Engineer: What is the target, and where does the binder sit on it?

Analyst: It is a Bacteroidota protein annotated as containing a co-chaperone DjlA N-terminal domain. The site is a mostly helical surface with adjoining loops, and the binder is a nanobody. Everything I describe comes from computed structures and an assessment of their interfaces, with nothing measured.

Engineer: Numbering runs sequentially along each chain, with no antibody scheme. The target sequence is: MLTSRPFWDGIGGLAYAFAKADQNISPEEMRAFAEKIEKSFRHIPTNFPGRAEAILQLFYTLDYPPEKAYAEALQNLSTVKEEVRNYRFDILDVFRTVIGADGLLHPKEEEFLRRLDADLARISE

The starting nanobody is: QVQLQESGGGLVQAGGSLRLSCAASGSDVSFDPMGWYRQAPGKQREFVAISKNEYTSYAGSVKGRFTISRDNAKNTVYLQMNSLEPEDTAVYYCNVLGRYDDYWGQGTQVTVSA

Predicted starting complex, target first:
């Protein structure tokens, strides 16, 4: 299933909300994280390559509030419920992999993943 | 579909001021990020300023001299450029990062003479 722009704006916003939990993240670290997010989603068909990375970097440039970015990401995903339903577990798997790359999940990382799982399930209903 | 029309460019002496305008038509863009980029001859397009809601950000080279603002009733974004320097000479482009597409204006020339 081909994914649309609101899907990737959602992914970018979610990634930003997670990354901003480390409020001291440098521009270099954010750029590396954005690249990792983009690469980790390559298996999902899209007409909008690079969109999630662009949105993540936009919010970083604005110093956007992470809770607002998260809420707006869910709004974007709510406009494309069929895409979310189709890729829900891919989204969770990518974030789990990217967040847990050192093999240990911090309590805040576990909380983010649990919140995301519940929120995506609600959109997918 | 959004169409962007820039205006306000021109020739100005160093130390002078210009105000650029970018009027959006075809759709309400009040909640979309809008910004300004510039491209000098032989250089890559570079970020100048961006606004989303009450949040703004500026390139370091223009901070304190340039101010981005919006008039949502007119669906328009502005760039007030003060204390202009010859290094500010470029084509200035308006940008809207819309929900379904990115939109760019055709650009307006700003030339700052010594």
């Amino acid at each position: 299933m081909l994914t649309s722009r609101p899907f990737w704006d959602g992914i970018g916003g979610l990634a930003y909300a997670f990354a901003k939990a480390d409020q001291n993240i440098s521009p270099e670290e954010m750029r590396a994280f954005a690249e990792k997010i983009e690469k980790s989603f390559r298996h999902i068909p899209t007409n909008f390559p690079g969109r999630a990375e662009a949105i993540l970097q936009l919010f970083y440039t604005l110093d956007y509030p992470p809770e607002k970015a998260y809420a707006e990401a869910l709004q974007n995903l709510s406009t494309v419920k069929e895409e979310v339903r189709n890729y829900r577990f891919d989204i969770l798997d990518v974030f789990r992999t990217v967040i847990g790359a050192d093999g240990l999940l911090h309590p805040k990382e576990e909380e983010f993943l649990r919140r995301l799982d519940a929120d995506l399930a609600r959109i997918s209903e | 579909q959004v169409q962007l029309q820039e205006s306000g460019g021109g020739l100005v002496q160093a130390g002078g001021s210009l105000r650029l305008s970018c009027a959006a038509s075809g759709s309400d863009v009040s909640f979309d990020p809008m910004g300004w980029y510039r491209q000098a001859p032989g250089k890559q397009r570079e970020f100048v300023a961006i606004s989303k809601n009450e949040y703004t950000s500026y390139a370091g080279s223009v901070k304190g001299r340039f101010t981005i603002s919006r008039d949502n009733a007119k669906n328009t974004v502005y760039l007030q450029m003060n204390s202009l320097e010859p290094e500010d000479t470029a084509v200035y482009y308006c940008n809207v990062l819309g929900r379904y597409d990115d939109y760019w204006g055709q650009g307006t020339q700003v030339t700052v003479s010594a």

How does K52Y, in the nanobody's CDR2, fare?

Analyst: It is predicted to impair binding. Lys52 lies against the target's Phe59, Leu62 and Tyr64 and forms a salt bridge with Glu72. Tyrosine cannot supply that charge, but the variant has no reliable pose, so the cause is uncertain. The starting design remains the parent sequence, the one each variant is built from and compared with.

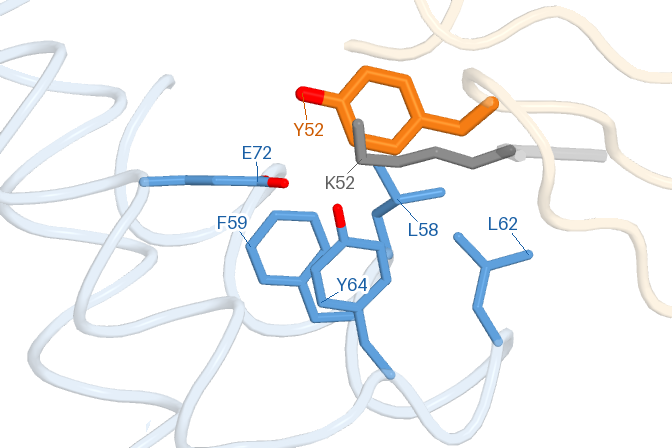
K52Y beside target Leu58, Phe59, Leu62, Tyr64 and Glu72, with the old side chain gray, the new one orange and target residues blue. Throughout, dashed lines are the polar contacts of just the one model drawn; the text goes by what most predictions agree on, which may be fewer bonds.

Engineer: What about T56M/Y100V, in CDR2 and CDR3?

Analyst: Predicted affinity is about the same. Position 56 only grazes target Leu62 with either side chain. Val100 rests against target Phe48, which Tyr100 merely brushes, and the binder's Ser57 gains contact with Leu62. These additions bring no clear benefit, so neither change is kept.

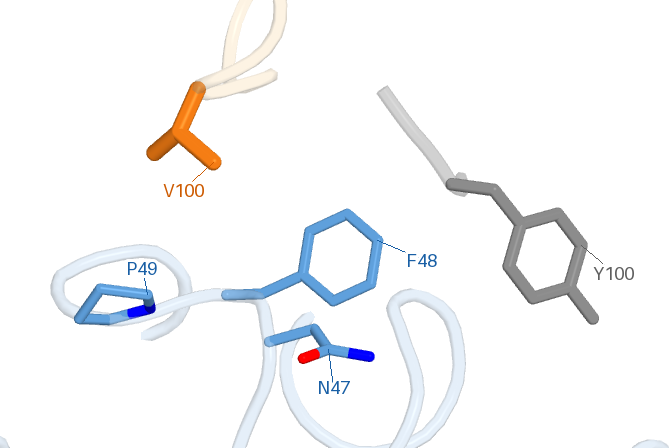
Y100V near target Asn47, Phe48 and Pro49, with the old binder laid onto the new pose.

Engineer: And Y55H, in CDR2?

Analyst: Predicted affinity decreases. Tyr55 leans on the target's Tyr64 and Pro65, both good partners for an aromatic ring. The smaller, more polar histidine may cover them less well, though its placement is too uncertain to tell.

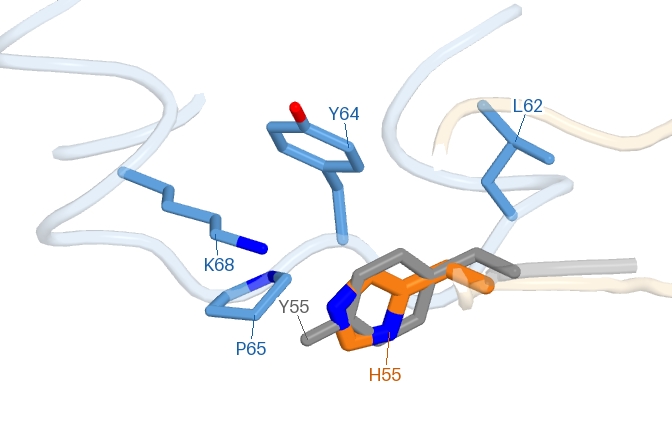
Y55H beside target Leu62, Tyr64, Pro65 and Lys68.

Engineer: What happens with K52Y/R99G?

Analyst: The pair is predicted to improve binding and becomes the parent sequence. Tyr52 gives up the Glu72 salt bridge but adds target Leu58 to its contacts with Phe59, Leu62 and Tyr64. Position 99, in CDR3, makes only glancing contacts before and after. The pose shifts: the binder's Asp32 pairs with target Arg51, the Leu97 backbone hydrogen-bonds to that arginine, and Tyr55 reaches Leu62. Meanwhile Ile50 leaves Leu62, and Ser57 leaves target Thr61.

Since K52Y alone is unfavorable, R99G makes the difference in this setting. Removing a long, positive side chain near the target's Arg5 and Arg51 may let the nanobody settle where tyrosine fits.

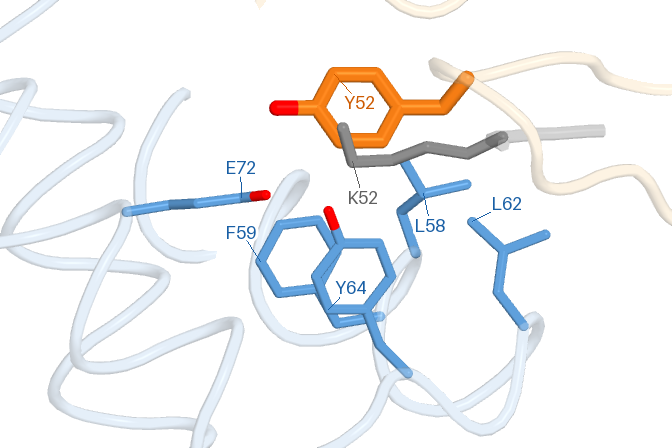
K52Y among target Leu58, Phe59, Leu62, Tyr64 and Glu72.

Engineer: How about P33A, in CDR1?

Analyst: Predicted affinity increases greatly, and the change is carried forward. Both proline and alanine touch target Leu58, so the visible differences lie elsewhere. The binder's Ser57 regains its packing and backbone hydrogen bond with Thr61 and also meets Leu62, while the Asp32 bridge to Arg51 and the Leu97 contact with target Ile55 disappear. Removing proline's rigid ring may let the loops seat better.

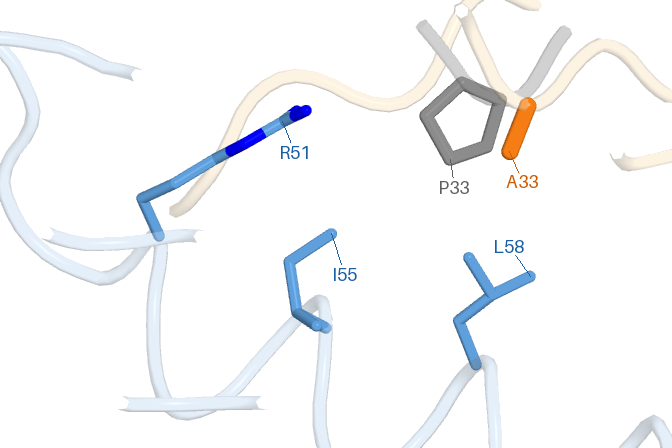
P33A near target Arg51, Ile55 and Leu58.

Engineer: What does Y55G do?

Analyst: It is predicted to diminish binding sharply. In the parent sequence, Tyr55 spreads across the target's Leu62, Tyr64, Pro65 and Lys68. Glycine has no side chain to cover that surface, a likely explanation, although no dependable pose emerges.

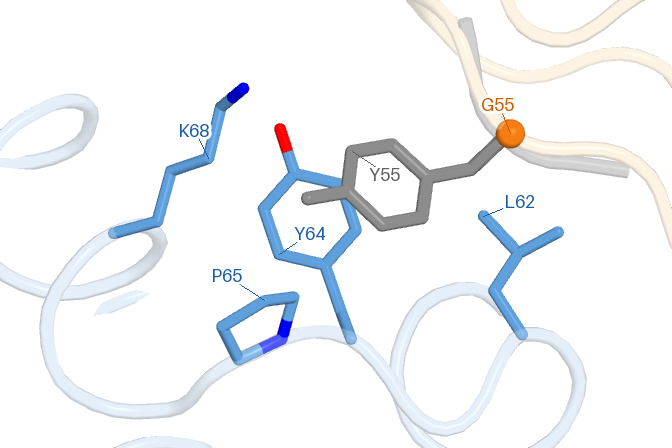
Y55G near target Leu62, Tyr64, Pro65 and Lys68, with the variant laid onto the parent's pose.

Engineer: And L97G/G99Y, both in CDR3?

Analyst: That variant is far inferior by the score. Leu97 nestles against target Ala54 and Leu58, with its backbone hydrogen-bonded to Arg51, whereas Gly97 just skims Arg51. Tyr99 picks up Ala54 and Gln57, and the binder's Asn53 bonds to Tyr64. However, the backbone hydrogen bonds from Gly98 to target Arg51 and from Tyr100 to target Pro49 vanish. The loop seems to lose its seating, and either change could be responsible.

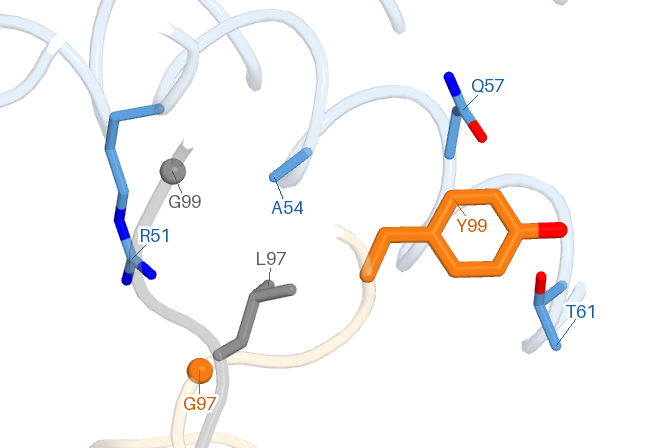
L97G/G99Y near target Arg51, Ala54, Gln57 and Thr61, with the old binder laid onto the new pose.

Engineer: What about T56V?

Analyst: It is predicted to be harmful. Valine resembles threonine in shape but lacks the hydroxyl, and both have only marginal contact with target Leu62. The neighboring Ser57 stops packing against Thr61, so the effect may be indirect, through the shape of CDR2.

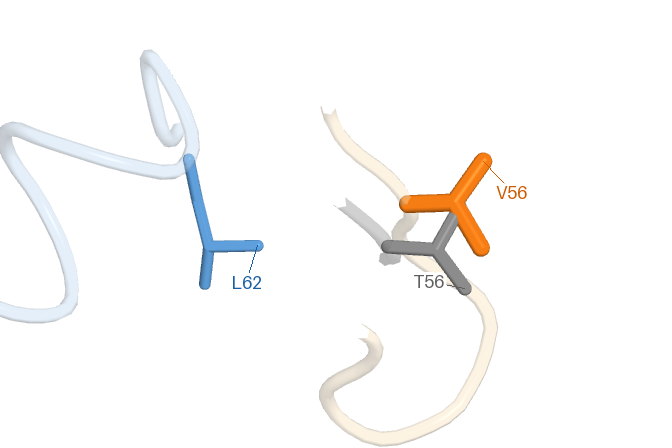
T56V beside target Leu62.

Engineer: How does Y52V/S57T fare?

Analyst: Predicted affinity decreases steeply, and the complex cannot be modelled with confidence. Valine is probably too short to span the target's Leu58, Phe59, Leu62 and Tyr64 as Tyr52 does. Threonine keeps the hydroxyl of Ser57 but adds a methyl beside target Thr61. Their separate effects are unknown.

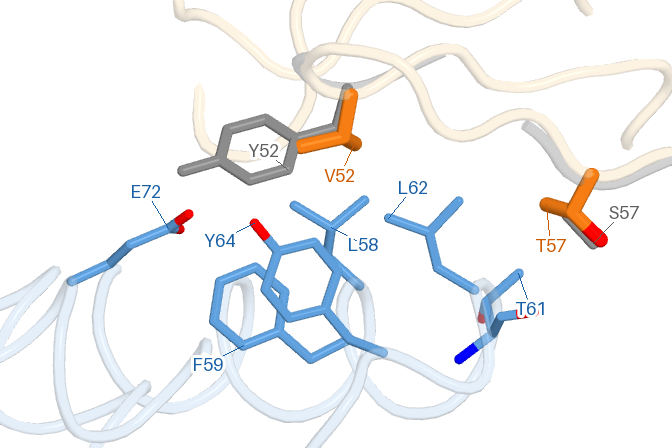
Y52V/S57T near target Leu58, Phe59, Thr61, Leu62, Tyr64 and Glu72, with the variant laid onto the parent's pose.

Engineer: And D32S/Y52L?

Analyst: This pair is predicted to impair binding severely. In the parent sequence, Asp32 of CDR1 forms a salt bridge with target Arg5, which neutral serine cannot do. Leucine keeps position 52 hydrophobic but lacks the broad, flat ring. Either loss might matter, and there is no trustworthy pose to inspect.

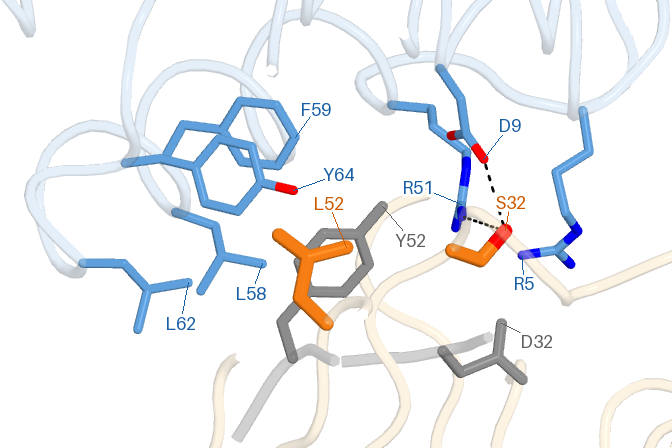
D32S/Y52L near target Arg5, Arg51, Leu58, Phe59, Leu62 and Tyr64.

Engineer: What is the effect of G99S?

Analyst: It is inferior by the score. Gly99 lightly touches the target from Pro49 to Arg51 and at Ala54, and Ser99 is similarly peripheral, near Phe48, Pro49 and Arg51. Those contacts don't explain the drop. The loop may favor a backbone shape that glycine adopts more easily.

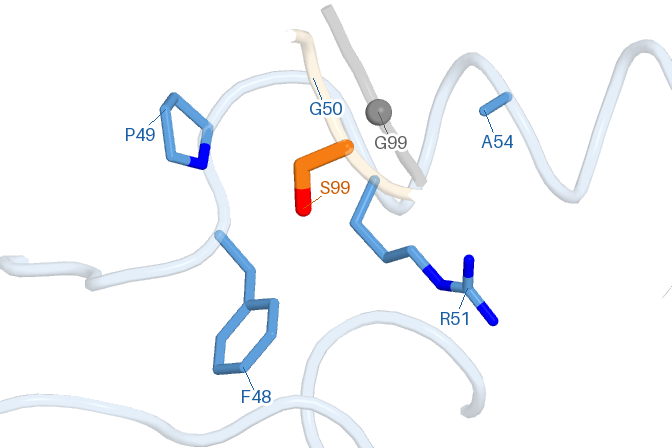
G99S near target Phe48, Pro49, Gly50, Arg51 and Ala54.

Engineer: What about Y52D?

Analyst: It is predicted to be very harmful, and its pose is unresolved. Aspartate would put a short, negative side chain against the target's hydrophobic patch around Leu58, Phe59 and Leu62, with Glu72 nearby. Lost packing and charge repulsion are both plausible causes.

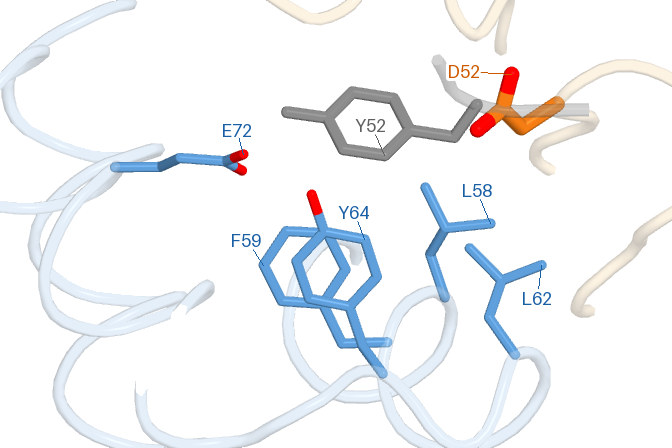
Y52D beside target Leu58, Phe59, Leu62, Tyr64 and Glu72.

Engineer: And Y52K, which restores the original residue?

Analyst: Predicted affinity decreases. Lys52 recovers the salt bridge with target Glu72 and still touches Phe59, Leu62 and Tyr64, but misses Leu58. The binder's Tyr55 and Ser57 come off Leu62, and Leu97 loses its hydrogen bond to Arg51. New contacts from Asn53 to Tyr64 and from Tyr100 to Ala54 apparently don't compensate. With Ala33 and Gly99 present, tyrosine is preferred, the reverse of the result in the starting design.

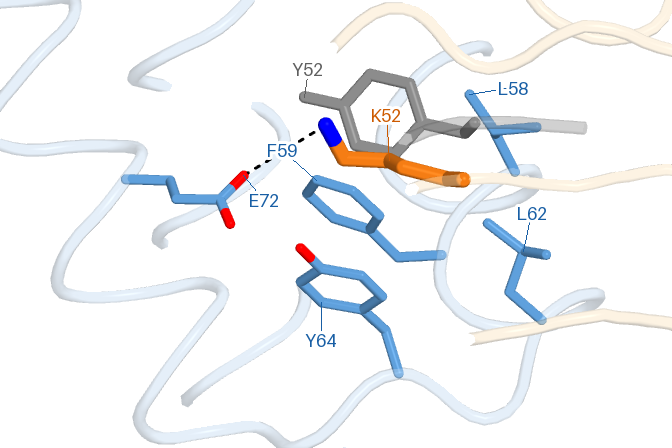
Y52K beside target Leu58, Phe59, Leu62, Tyr64 and Glu72.

Engineer: How does L97R do?

Analyst: It is predicted to diminish binding greatly. Arg97 only brushes target Arg51 and Leu58, losing leucine's snug fit on Ala54 and Leu58. The backbone bonds from binder positions 97 and 98 to Arg51 go, Asp32 switches from Arg5 to Arg51, and Ser57 no longer packs against Thr61. A positive charge probably suits neither the hydrophobic surface nor the arginine beside it.

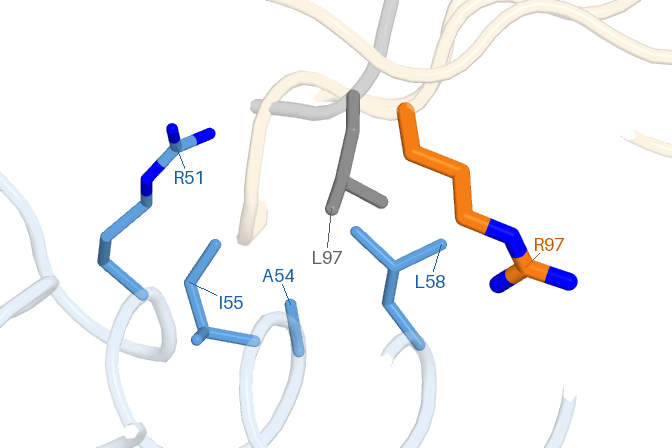
L97R near target Arg51, Ala54, Ile55 and Leu58.

Engineer: What about Y55K/G98D?

Analyst: By the score, it is much inferior. Lys55 retains target Leu62 and Tyr64 but loses Pro65 and Lys68, whose charge may repel it. Asp98 lacks the backbone hydrogen bond that Gly98 makes to target Arg51, and forms no salt bridge despite lying near that residue and Arg5. Both changes shed contacts, so I can't apportion the loss.

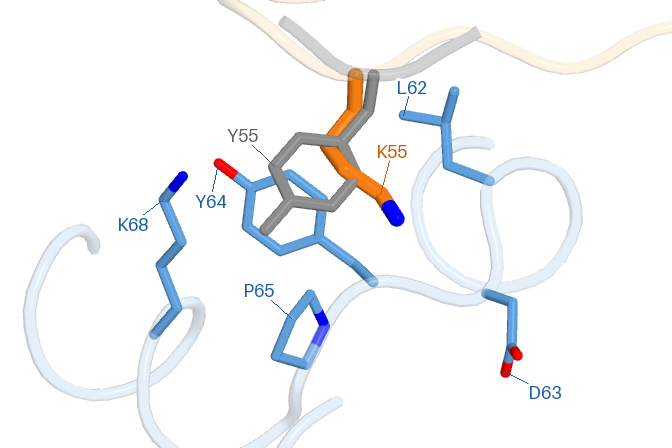
Y55K near target Leu62, Asp63, Tyr64, Pro65 and Lys68.

Engineer: And Y52V/L97D?

Analyst: Predicted affinity decreases by a wide margin, with no credible pose. The binder's Tyr52 and Leu97 both cover target Leu58, and this variant shrinks one while making the other charged. That probably strips hydrophobic packing from CDR2 and CDR3 at once.

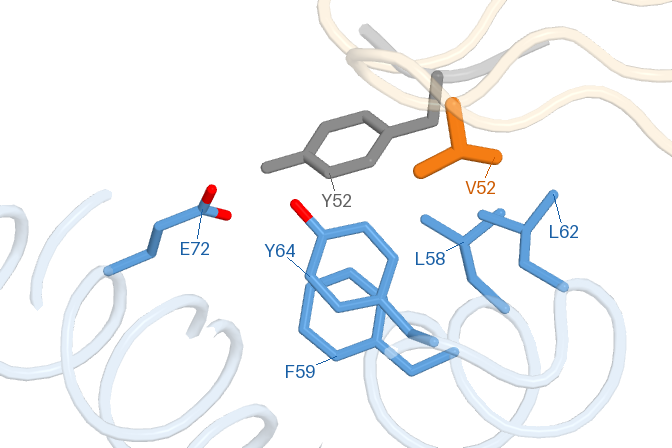
Y52V near target Leu58, Phe59, Leu62, Tyr64 and Glu72, with the variant laid onto the parent's pose.

Engineer: What happens with D32Y/Y100W?

Analyst: Together they are predicted to impair binding heavily. Tyr32 lies against the target's Arg5 and Arg51 but cannot keep aspartate's salt bridge to Arg5. Tyr100 rests on target Pro49 and Gly50 and shares a backbone hydrogen bond with Pro49, whereas Trp100 has only a faint contact with Asn47. The larger rings seem to cost polar anchors in both loops.

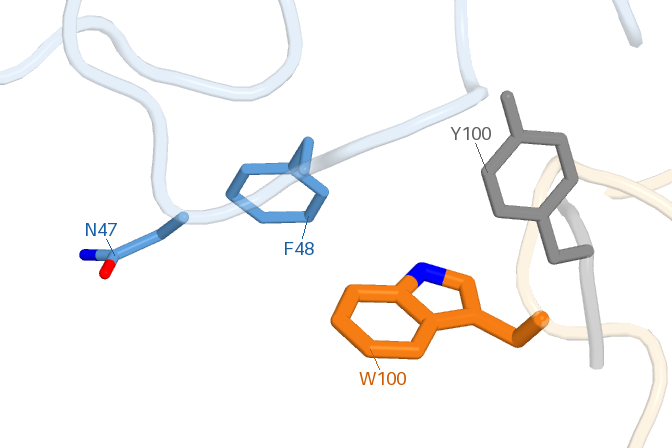
Y100W near target Asn47 and Phe48, with the old binder laid onto the new pose.

Engineer: How about S57G/Y100W?

Analyst: This is also predicted to be very harmful. Gly57 loses serine's hydrogen bond to the target's Thr61 backbone and most of its packing. Here Trp100 keeps the hydrogen bond and packing with Pro49, though not the Gly50 contact. The binder's Ser30 meets Arg5, but Asp32 loses its bridge there and Ala33 leaves Leu58. Tryptophan appears in both of these pairs, but never alone, so its own cost is unclear.

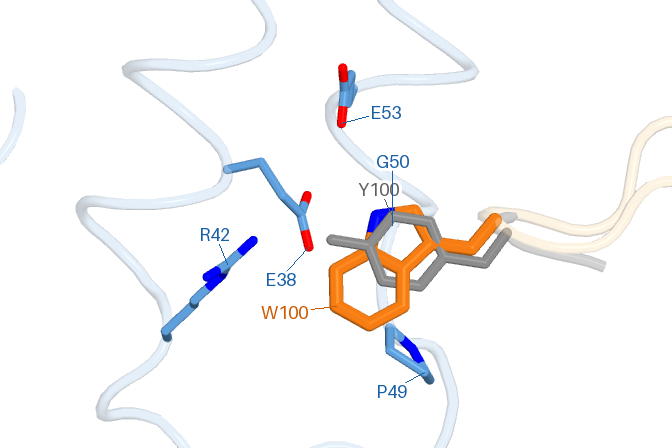
Y100W near target Glu38, Arg42, Pro49, Gly50 and Glu53.

Engineer: And G98A/Y100D?

Analyst: The pair is predicted to boost binding, and both changes are kept. Ala98 preserves the backbone hydrogen bond to target Arg51. Asp100 preserves the backbone bond and packing with Pro49, while dropping Gly50. The contacts don't account for the gain. Alanine might steady the loop, or aspartate might suit the nearby positive charge, but neither change is isolated.

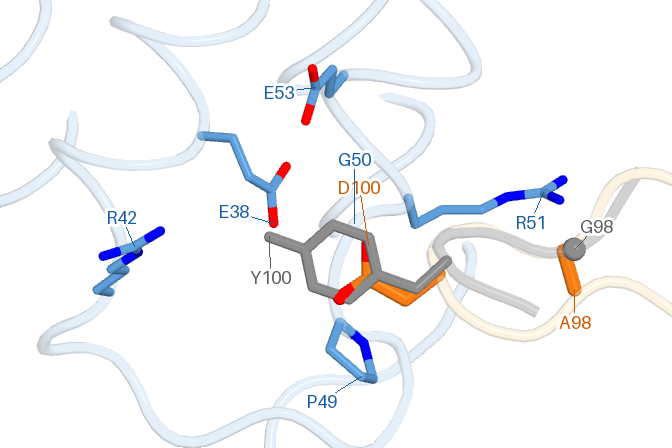
G98A/Y100D near target Glu38, Arg42, Pro49, Gly50, Arg51 and Glu53.

Engineer: Which design comes out best overall?

Analyst: That one, carrying P33A/K52Y/G98A/R99G/Y100D. It is far superior to the start by the score, and its interface is predicted with confidence. Its sequence is: QVQLQESGGGLVQAGGSLRLSCAASGSDVSFDAMGWYRQAPGKQREFVAISYNEYTSYAGSVKGRFTISRDNAKNTVYLQMNSLEPEDTAVYYCNVLAGDDDYWGQGTQVTVSA

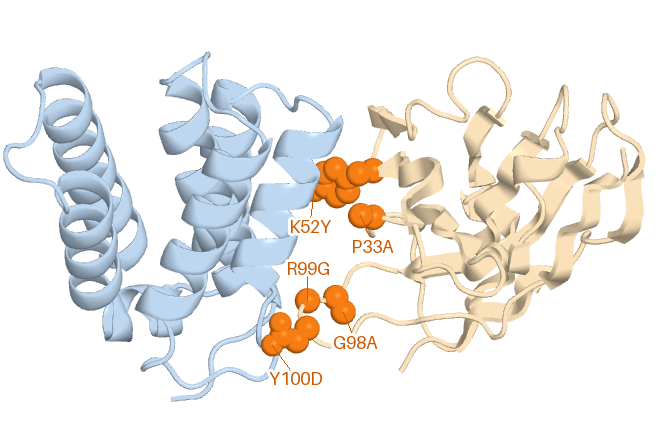
The whole final complex, with the target pale blue, the binder pale orange and side chains that differ from the start as orange spheres.

Engineer: So what does this target want from a binder?

Analyst: The predictions favor broad coverage of the target's hydrophobic surface from Leu58 to Pro65. On the binder, that means tyrosine at 52 and 55, leucine at 97 and a small alanine at 33, supported by Ile50 on Leu58 and the framework's Phe47 on Thr61. The preference for Tyr52 appears only with glycine at 99.

Around that core, the favored design has Ser57 hydrogen-bonded to the target's Thr61 backbone, and the binder's acidic Asp32 and Glu54 paired with Arg5 and Lys68. CDR3 holds target Arg51 and Pro49 through its backbone, with Ala98, Gly99 and Asp100 the best combination seen.

The predictions argue against smaller or charged replacements at 52, 55 and 97, and against valine at 56 or serine at 99. Variants that remove Asp32 or Ser57, or add Trp100, also fare poorly, though that evidence comes only from paired changes.